Variants of a minibinder against an archaeal phosphomevalonate dehydratase small subunit

The target is the phosphomevalonate dehydratase small subunit from Archaea.

Target sequence: MKELNGRIISKGVVEGEAIISKSPISFLGGVNEEGIVTDKENELFGKSIANKIFVFPSGKGSTVGSYVIYGLAKRGLLKGMVNFESEPIVATGAILGKIPLVDKVNIDEIKDGDIVVVDGNTGTVKIKEQ

Starting binder sequence: MTEDEKELMRAIVQLEKLVQRVHKGLPEYYRKFLSAILDVMDAPDEEEETEAALKKFKAKFGGWMEKYANEGVEIMRTIKRIKRRMAAQ

Backbone model:
């Protein structure tokens, strides 16, 4: 088991399968209400982030993204988040949606499909061997 | 979308914009401001607990941050009130 240290953004502890975006993601316009990635330029285009730990370098785009994240959380479509940099949109959305979020993580150490534990109470991410 | 959901969306957007203004205008306070918001949102949504959490939040910020903290109190009070109303339905 590998442990990565990061920074607490939003509290809670969750476990799930990692799905990784290697490029910044916009929640407004880039992820739909069902949790499907709709940004045609993102490598996850057409894939679902539902019920997964979403791993990405940072968010991008305009305001209102916090409400989109909140909505995904309320619909049960977003388990947890790990990234390198949480800008105000992502951080605010995670806090309001009560989605565990740890940032300042070296996300290159997480492989697509890894089972990870996001510990938003300690600011750590643990990678479980499958 | 219900009227409560529309009101909540507007309040969440207000909070997002406030956090962005602090991040841009007073970046040295951004982390403390965000952590303090987390403390309020972690508190129970009931009115008594909310007001206690908001009092603690406001007490953390003076000087240049006072106006941002005052705005944050009003927005978060609104968010918590809407959440209480929706939970009672």
């Amino acid at each position: 088991m590998k442990e990565l240290n990061g920074r607490i953004i939003s509290k809670g502890v969750v476990e799930g399968e990692a799905i990784i975006s290697k490029s910044p993601i916009s929640f407004l316009g880039g992820v739909n209400e069902e949790g499907i990635v709709t940004d045609k330029e993102n490598e996850l285009f057409g894939k679902s982030i539902a019920n997964k730990i979403f791993v990405f370098p940072s968010g991008k785009g305009s305001t209102v993204g916090s409400y989109v994240i909140y909505g995904l959380a309320k619909r049960g479509l977003l388990k947890g988040m790990v990234n390198f940099e949480s800008e105000p949109i992502v951080a605010t959305g995670a806090i309001l949606g009560k989605i565990p979020l740890v940032d300042k993580v070296n996300i290159d150490e997480i492989k697509d499909g890894d089972i990870v534990v996001v510990d938003g109470n300690t600011g750590t991410v643990k990678i479980k061997e499958q | 979308m219900t009227e409560d959901e529309k009101e909540l969306m507007r309040a969440i957007v207000q909070l997002e914009k406030l956090v962005q203004r602090v991040h841009k205008g007073l970046p040295e306070y951004y982390r403390k401001f965000l952590s303090a918001i987390l403390d309020v949102m972690d508190a129970p949504d009931e009115e008594e607990e909310t007001e206690a959490a908001l009092k603690k939040f406001k007490a953390k910020f003076g000087g240049w941050m006072e106006k941002y903290a005052n705005e944050g109190v009003e927005i978060m009070r609104t968010i918590k009130r809407i959440k209480r109303r929706m939970a009672a339905q």

All structures and effects on binding described here are computed predictions, and none has been measured in an experiment.

Candidate 1 makes the change L8F in helix 1 of the starting binder, which serves as the baseline, and is expected to reduce affinity. Both leucine and phenylalanine rest against target Y70. The larger ring gains no new partner, and the contacts do not explain why it fares worse.

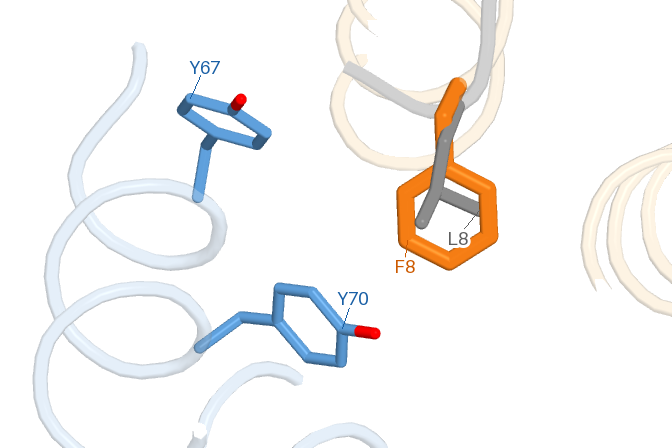
L8F beside target Y67 and Y70, with the old side chain in gray, the new one in orange and target residues in blue. Each close-up shows one of several predicted models, with close polar atoms joined by dashes; the discussion ignores those that don't recur across predictions.

Candidate 2 combines I12N in helix 1 with D42F in helix 2 and is predicted to be strongly deleterious. In the baseline, binder I12 sits among target S66, Y67, Y70 and L96, while binder D42 forms a salt bridge with target K11. The variant cannot be placed reliably on the target. A polar amide in a largely hydrophobic patch and the loss of a charge pair are both plausible causes.

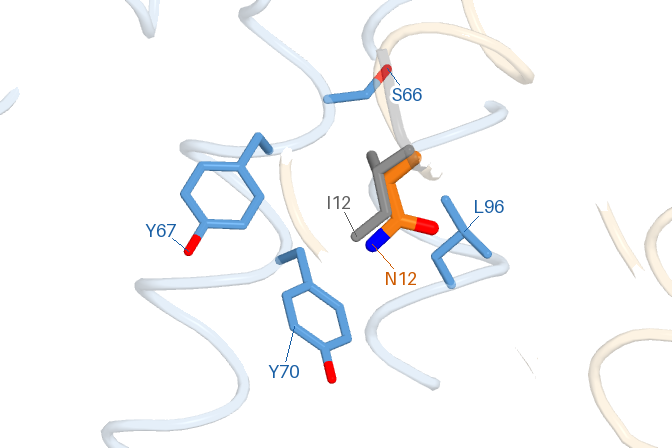
I12N, overlaid on the baseline pose, with target S66, Y67, Y70 and L96.

Candidate 3, carrying I12S and V13A in helix 1, is inferior by the score. Binder S12 only grazes target L96, and A13 gives up the valine's contact with target V64. Binder E16 also loses hydrogen bonds to the backbone of target V64 and G65, and binder M41 leaves target L96, although binder D39 gains a salt bridge with target K11. Shortening both neighboring side chains probably leaves the helix less well seated.

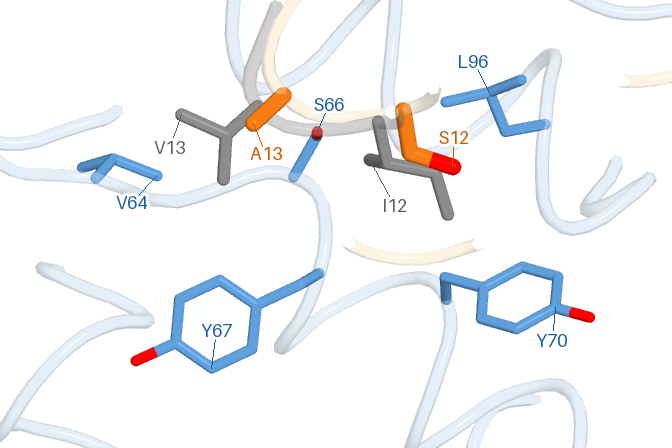
I12S and V13A with target V64, S66, Y67, Y70 and L96.

Candidate 4 introduces L38Q in helix 2, which is expected to enhance affinity greatly. The leucine lies against target K11 and I95. Glutamine keeps these contacts and adds hydrogen bonds to target S10 and the backbone of K11, suggesting that its amide suits the polar groups at the end of this strand. Elsewhere, binder L34 reaches target I9, binder M41 parts from target I95, and binder E16 loses its hydrogen bond to target G65. This candidate becomes the baseline.

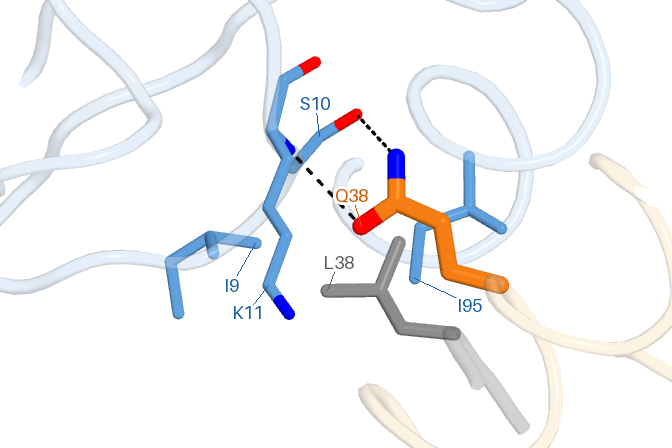
L38Q with target I9, S10, K11 and I95.

In candidate 5, H23E in helix 1 and I82T in helix 4 are together predicted to be very harmful. Binder H23 ordinarily touches target P88, whereas binder I82 has no consistent target partner. No dependable binding arrangement emerges for the variant. Glutamate may be a poor neighbor for the nonpolar proline ring, or threonine may weaken the binder's own fold, but the two effects cannot be separated.

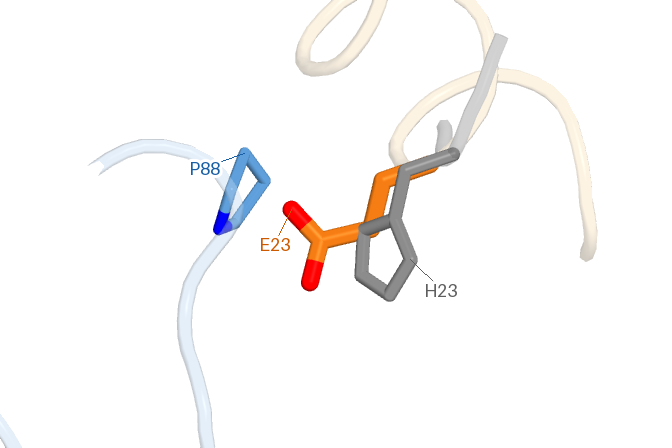
H23E next to target P88.

Candidate 6 carries I37K in helix 2 and is expected to reduce affinity sharply. Binder I37 makes only glancing contact with target I95, yet with lysine the placement of the binder becomes uncertain. So slight a contact hardly explains the result. One possibility is that the position is partly buried, where a charge would be costly.

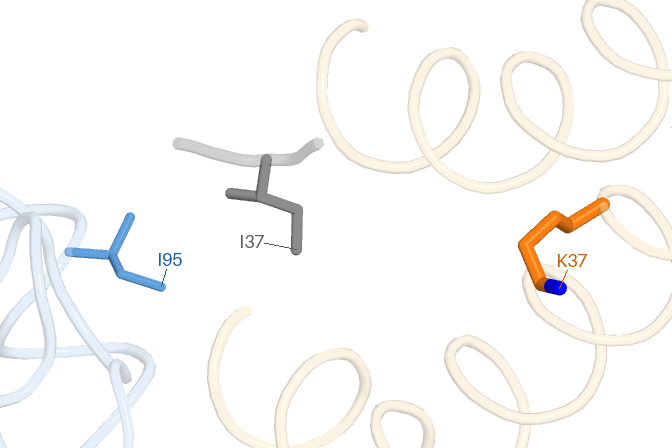
I37K, overlaid on the baseline pose, with target I95.

With L15Y in helix 1, candidate 7 is inferior to the baseline by the score. Leucine contacts both T92 and L96 on a target helix, while tyrosine retains only L96. New interactions of binder I37, D39 and M41 with target I95, K11 and K98, respectively, do not compensate. The branched leucine probably fits this surface better than a long, flat ring.

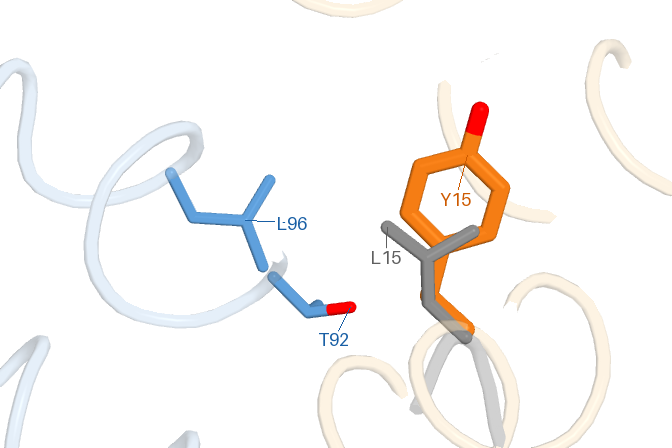
L15Y with target T92 and L96.

Candidate 8 makes the change R31Y in helix 2, which is predicted to be neutral. Binder R31 lies against target R7, bringing two positive charges together, and tyrosine keeps the contact without the repulsion. Binder E16 and K17 gain contact with target T63, and binder Y30 hydrogen bonds to the backbone of target S86. However, binder L34 leaves target I9 and binder Q38 loses its hydrogen bond to target S10. These effects may cancel, and the change is not kept.

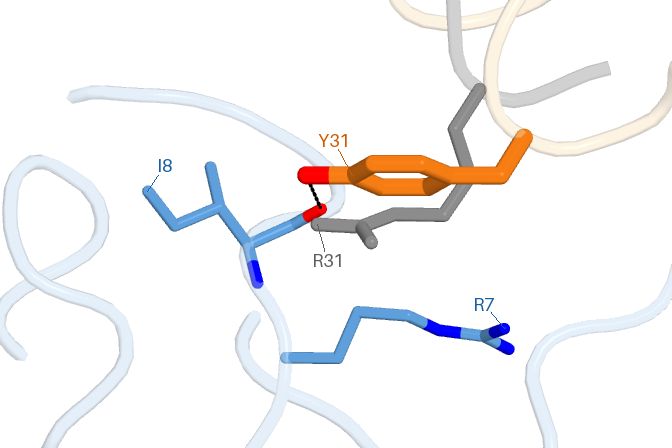
R31Y with target R7 and I8.

Candidate 9 places I12P in helix 1 and is predicted to be severely deleterious. The isoleucine's fit against target S66, Y67, Y70 and L96 gives way to a complex that cannot be modelled with confidence. Proline lacks the backbone amide hydrogen needed within a helix, so it may distort the segment that also presents binder L15 and E16.

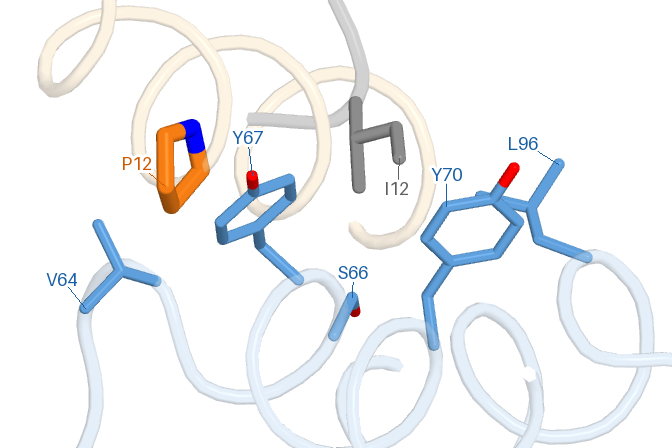
I12P, overlaid on the baseline pose, with target V64, S66, Y67, Y70 and L96.

Candidate 10 pairs I12W with Q38Y and is far inferior by the score. It replaces both the compact side chain beside target Y67 and Y70 and the amide bonded to target S10 and K11, and no reliable pose results. Tryptophan may be too large for the space at binder position 12, although a contribution from the tyrosine cannot be excluded.

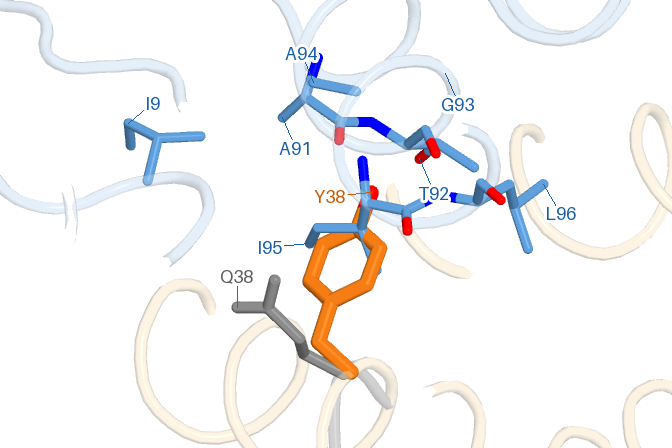
Q38Y, overlaid on the baseline pose, with target I9 and A91 through L96.

Candidate 11 pairs E16T in helix 1 with Q38W in helix 2 and is expected to enhance affinity. Binder E16 contacts target S66 and I89 and hydrogen bonds to both the side chain and backbone of S66. Threonine retains the side-chain bond and both contacts while also fitting against target T63 and T92. Binder W38 gives up the glutamine's hydrogen bonds but still covers target K11 and I95. In addition, binder V13 reaches target T63, binder Y30 bonds to the backbone of target S86, and binder D39 forms a salt bridge with target K11. A small hydroxyl may be easier to bury than a carboxylate, and tryptophan offers a broad nonpolar face, but neither change can be credited alone. Both enter the baseline.

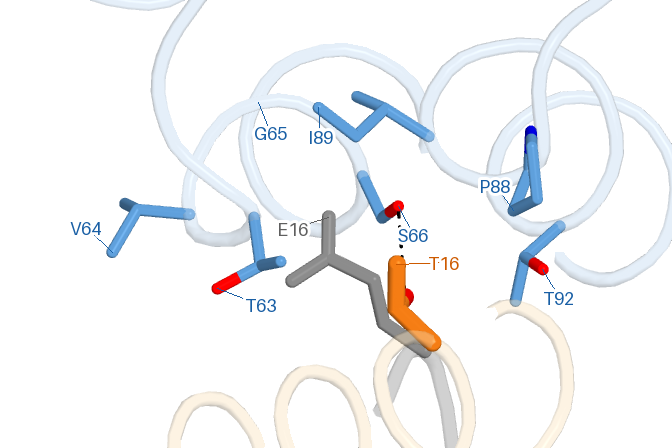
E16T with target T63, V64, G65, S66, P88, I89 and T92.

In candidate 12, the helix 2 changes I37M and M41G are predicted to be harmless. Binder position 37 stays peripheral, with methionine brushing target T92 as well as I95. Binder M41 contacts target L96 and hydrogen bonds through its backbone to target K98, whereas glycine only skims K98. The contacts do not show why this loss is tolerated, and the baseline stands.

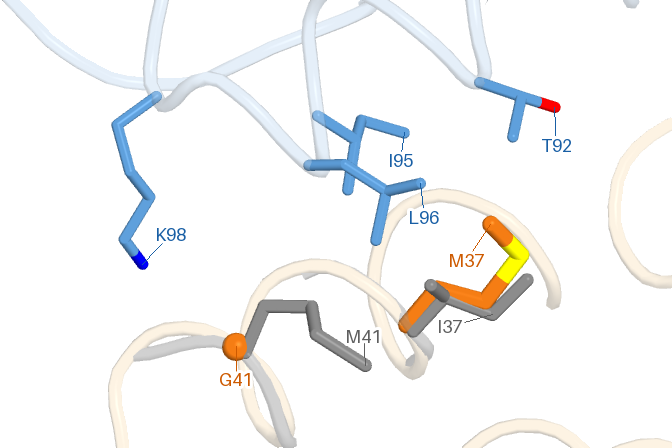
M41G and I37M with target T92, I95, L96 and K98.

Candidate 13, with K55E in helix 3 and K83M in helix 4, is expected to leave affinity about the same. Binder position 55 has no lasting target contact with either charge. Methionine at position 83 settles against target Y70, which the lysine scarcely reaches, but this brings no evident net gain. Neither change is carried forward.

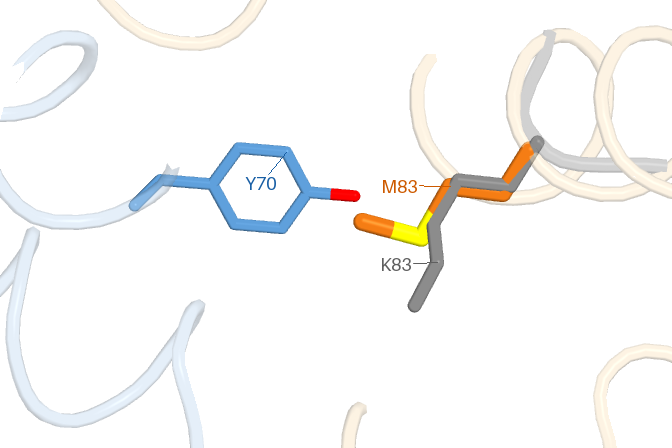
K83M next to target Y70.

Candidate 14 combines I12S with W38M and is predicted to be neutral. Of the isoleucine's target partners, serine keeps only Y67, while methionine contacts target S10 in addition to K11 and I95. Binder E5, K17 and M41 gain interactions with target Y67, T63 and I95, respectively, while binder T16 loses packing against target S66, and binder L34 and D39 part from target I9 and K11. Serine at position 12 is thus tolerated here, in contrast to the outcome of candidate 3, perhaps because the surrounding residues differ. The baseline is retained.

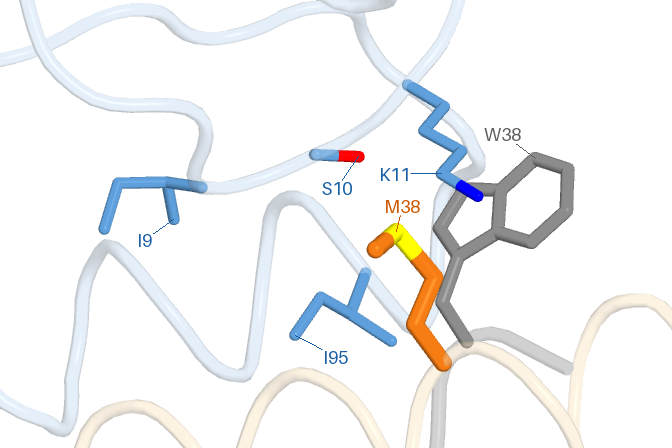
W38M with target I9, S10, K11 and I95.

Candidate 15 carries M1F at the amino terminus and Q20M in helix 1, and is comparable to the baseline by the score. Phenylalanine makes less contact with target Y67 than binder M1 does, while M20 keeps the glutamine's contact with target P88 and adds T63. A small loss may balance a small gain, and neither change is adopted.

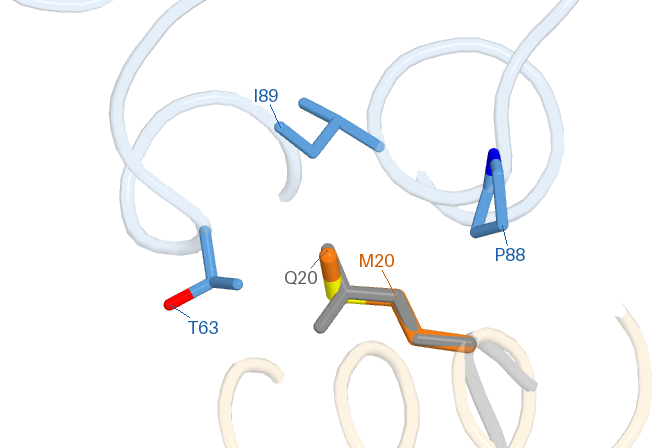
Q20M with target T63, P88 and I89.

For candidate 16, D42W in helix 2 is predicted to be harmless. In the current baseline, binder D42 forms a salt bridge with target K98, and tryptophan instead lies along that lysine. The salt bridge from binder D39 to target K11 disappears, as does the close approach of like charges between binder R31 and target R7. Packing may stand in for charge pairing here, but with no advantage D42 stays.

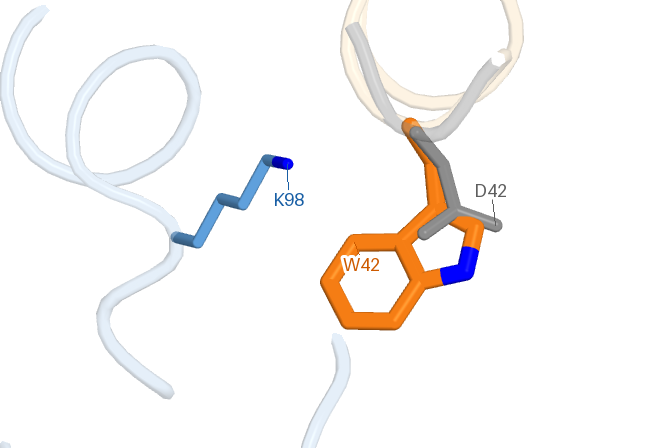
D42W next to target K98.

Candidate 17 makes the changes V13I in helix 1 and I37L in helix 2, and is predicted to be neutral. Binder I13 meets target T63 and V64 just as valine does, and binder L37 remains at the fringe of target I95. These conservative exchanges preserve both chemistry and contacts, and the baseline is unchanged.

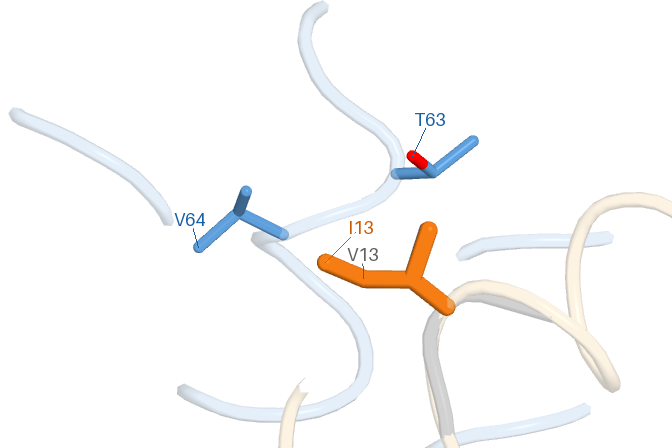
V13I with target T63 and V64.

The best design overall is candidate 11, which differs from the starting binder by E16T and L38W. It is far superior to the start by the score, and its interface is predicted with confidence.

Final binder sequence: MTEDEKELMRAIVQLTKLVQRVHKGLPEYYRKFLSAIWDVMDAPDEEEETEAALKKFKAKFGGWMEKYANEGVEIMRTIKRIKRRMAAQ

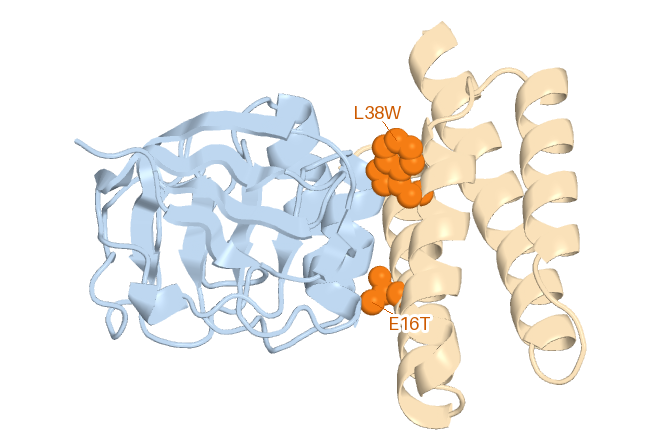
The whole final complex, with the target in pale blue, the binder in pale orange and the side chains from E16T and L38W as orange spheres.

The predictions favor a binder that meets this target with helices 1 and 2. On helix 1, they favor aliphatic side chains at binder positions 8, 12 and 15, against target Y67, Y70, T92 and L96. Binder M9 and V13 extend this surface, and V19, Q20, H23 and Y30 gather around target P88. At binder position 16, the best design has threonine, which hydrogen bonds to target S66 amid close packing. On helix 2, binder L34 covers target I9, A91 and I95. Position 38 does better with hydrogen-bonding glutamine than with leucine, and better again with tryptophan when T16 accompanies it. Binder D39 and D42 complement target K11 and K98, although these salt bridges appear replaceable.

The predictions disfavor phenylalanine at binder position 8, tyrosine at 15, proline at 12 and lysine at 37, where nonpolar alternatives are tolerated. Asparagine or tryptophan at 12 and glutamate at 23 also warrant caution, though each appears only alongside another change, and the outcome with serine at 12 depends on the rest of the design.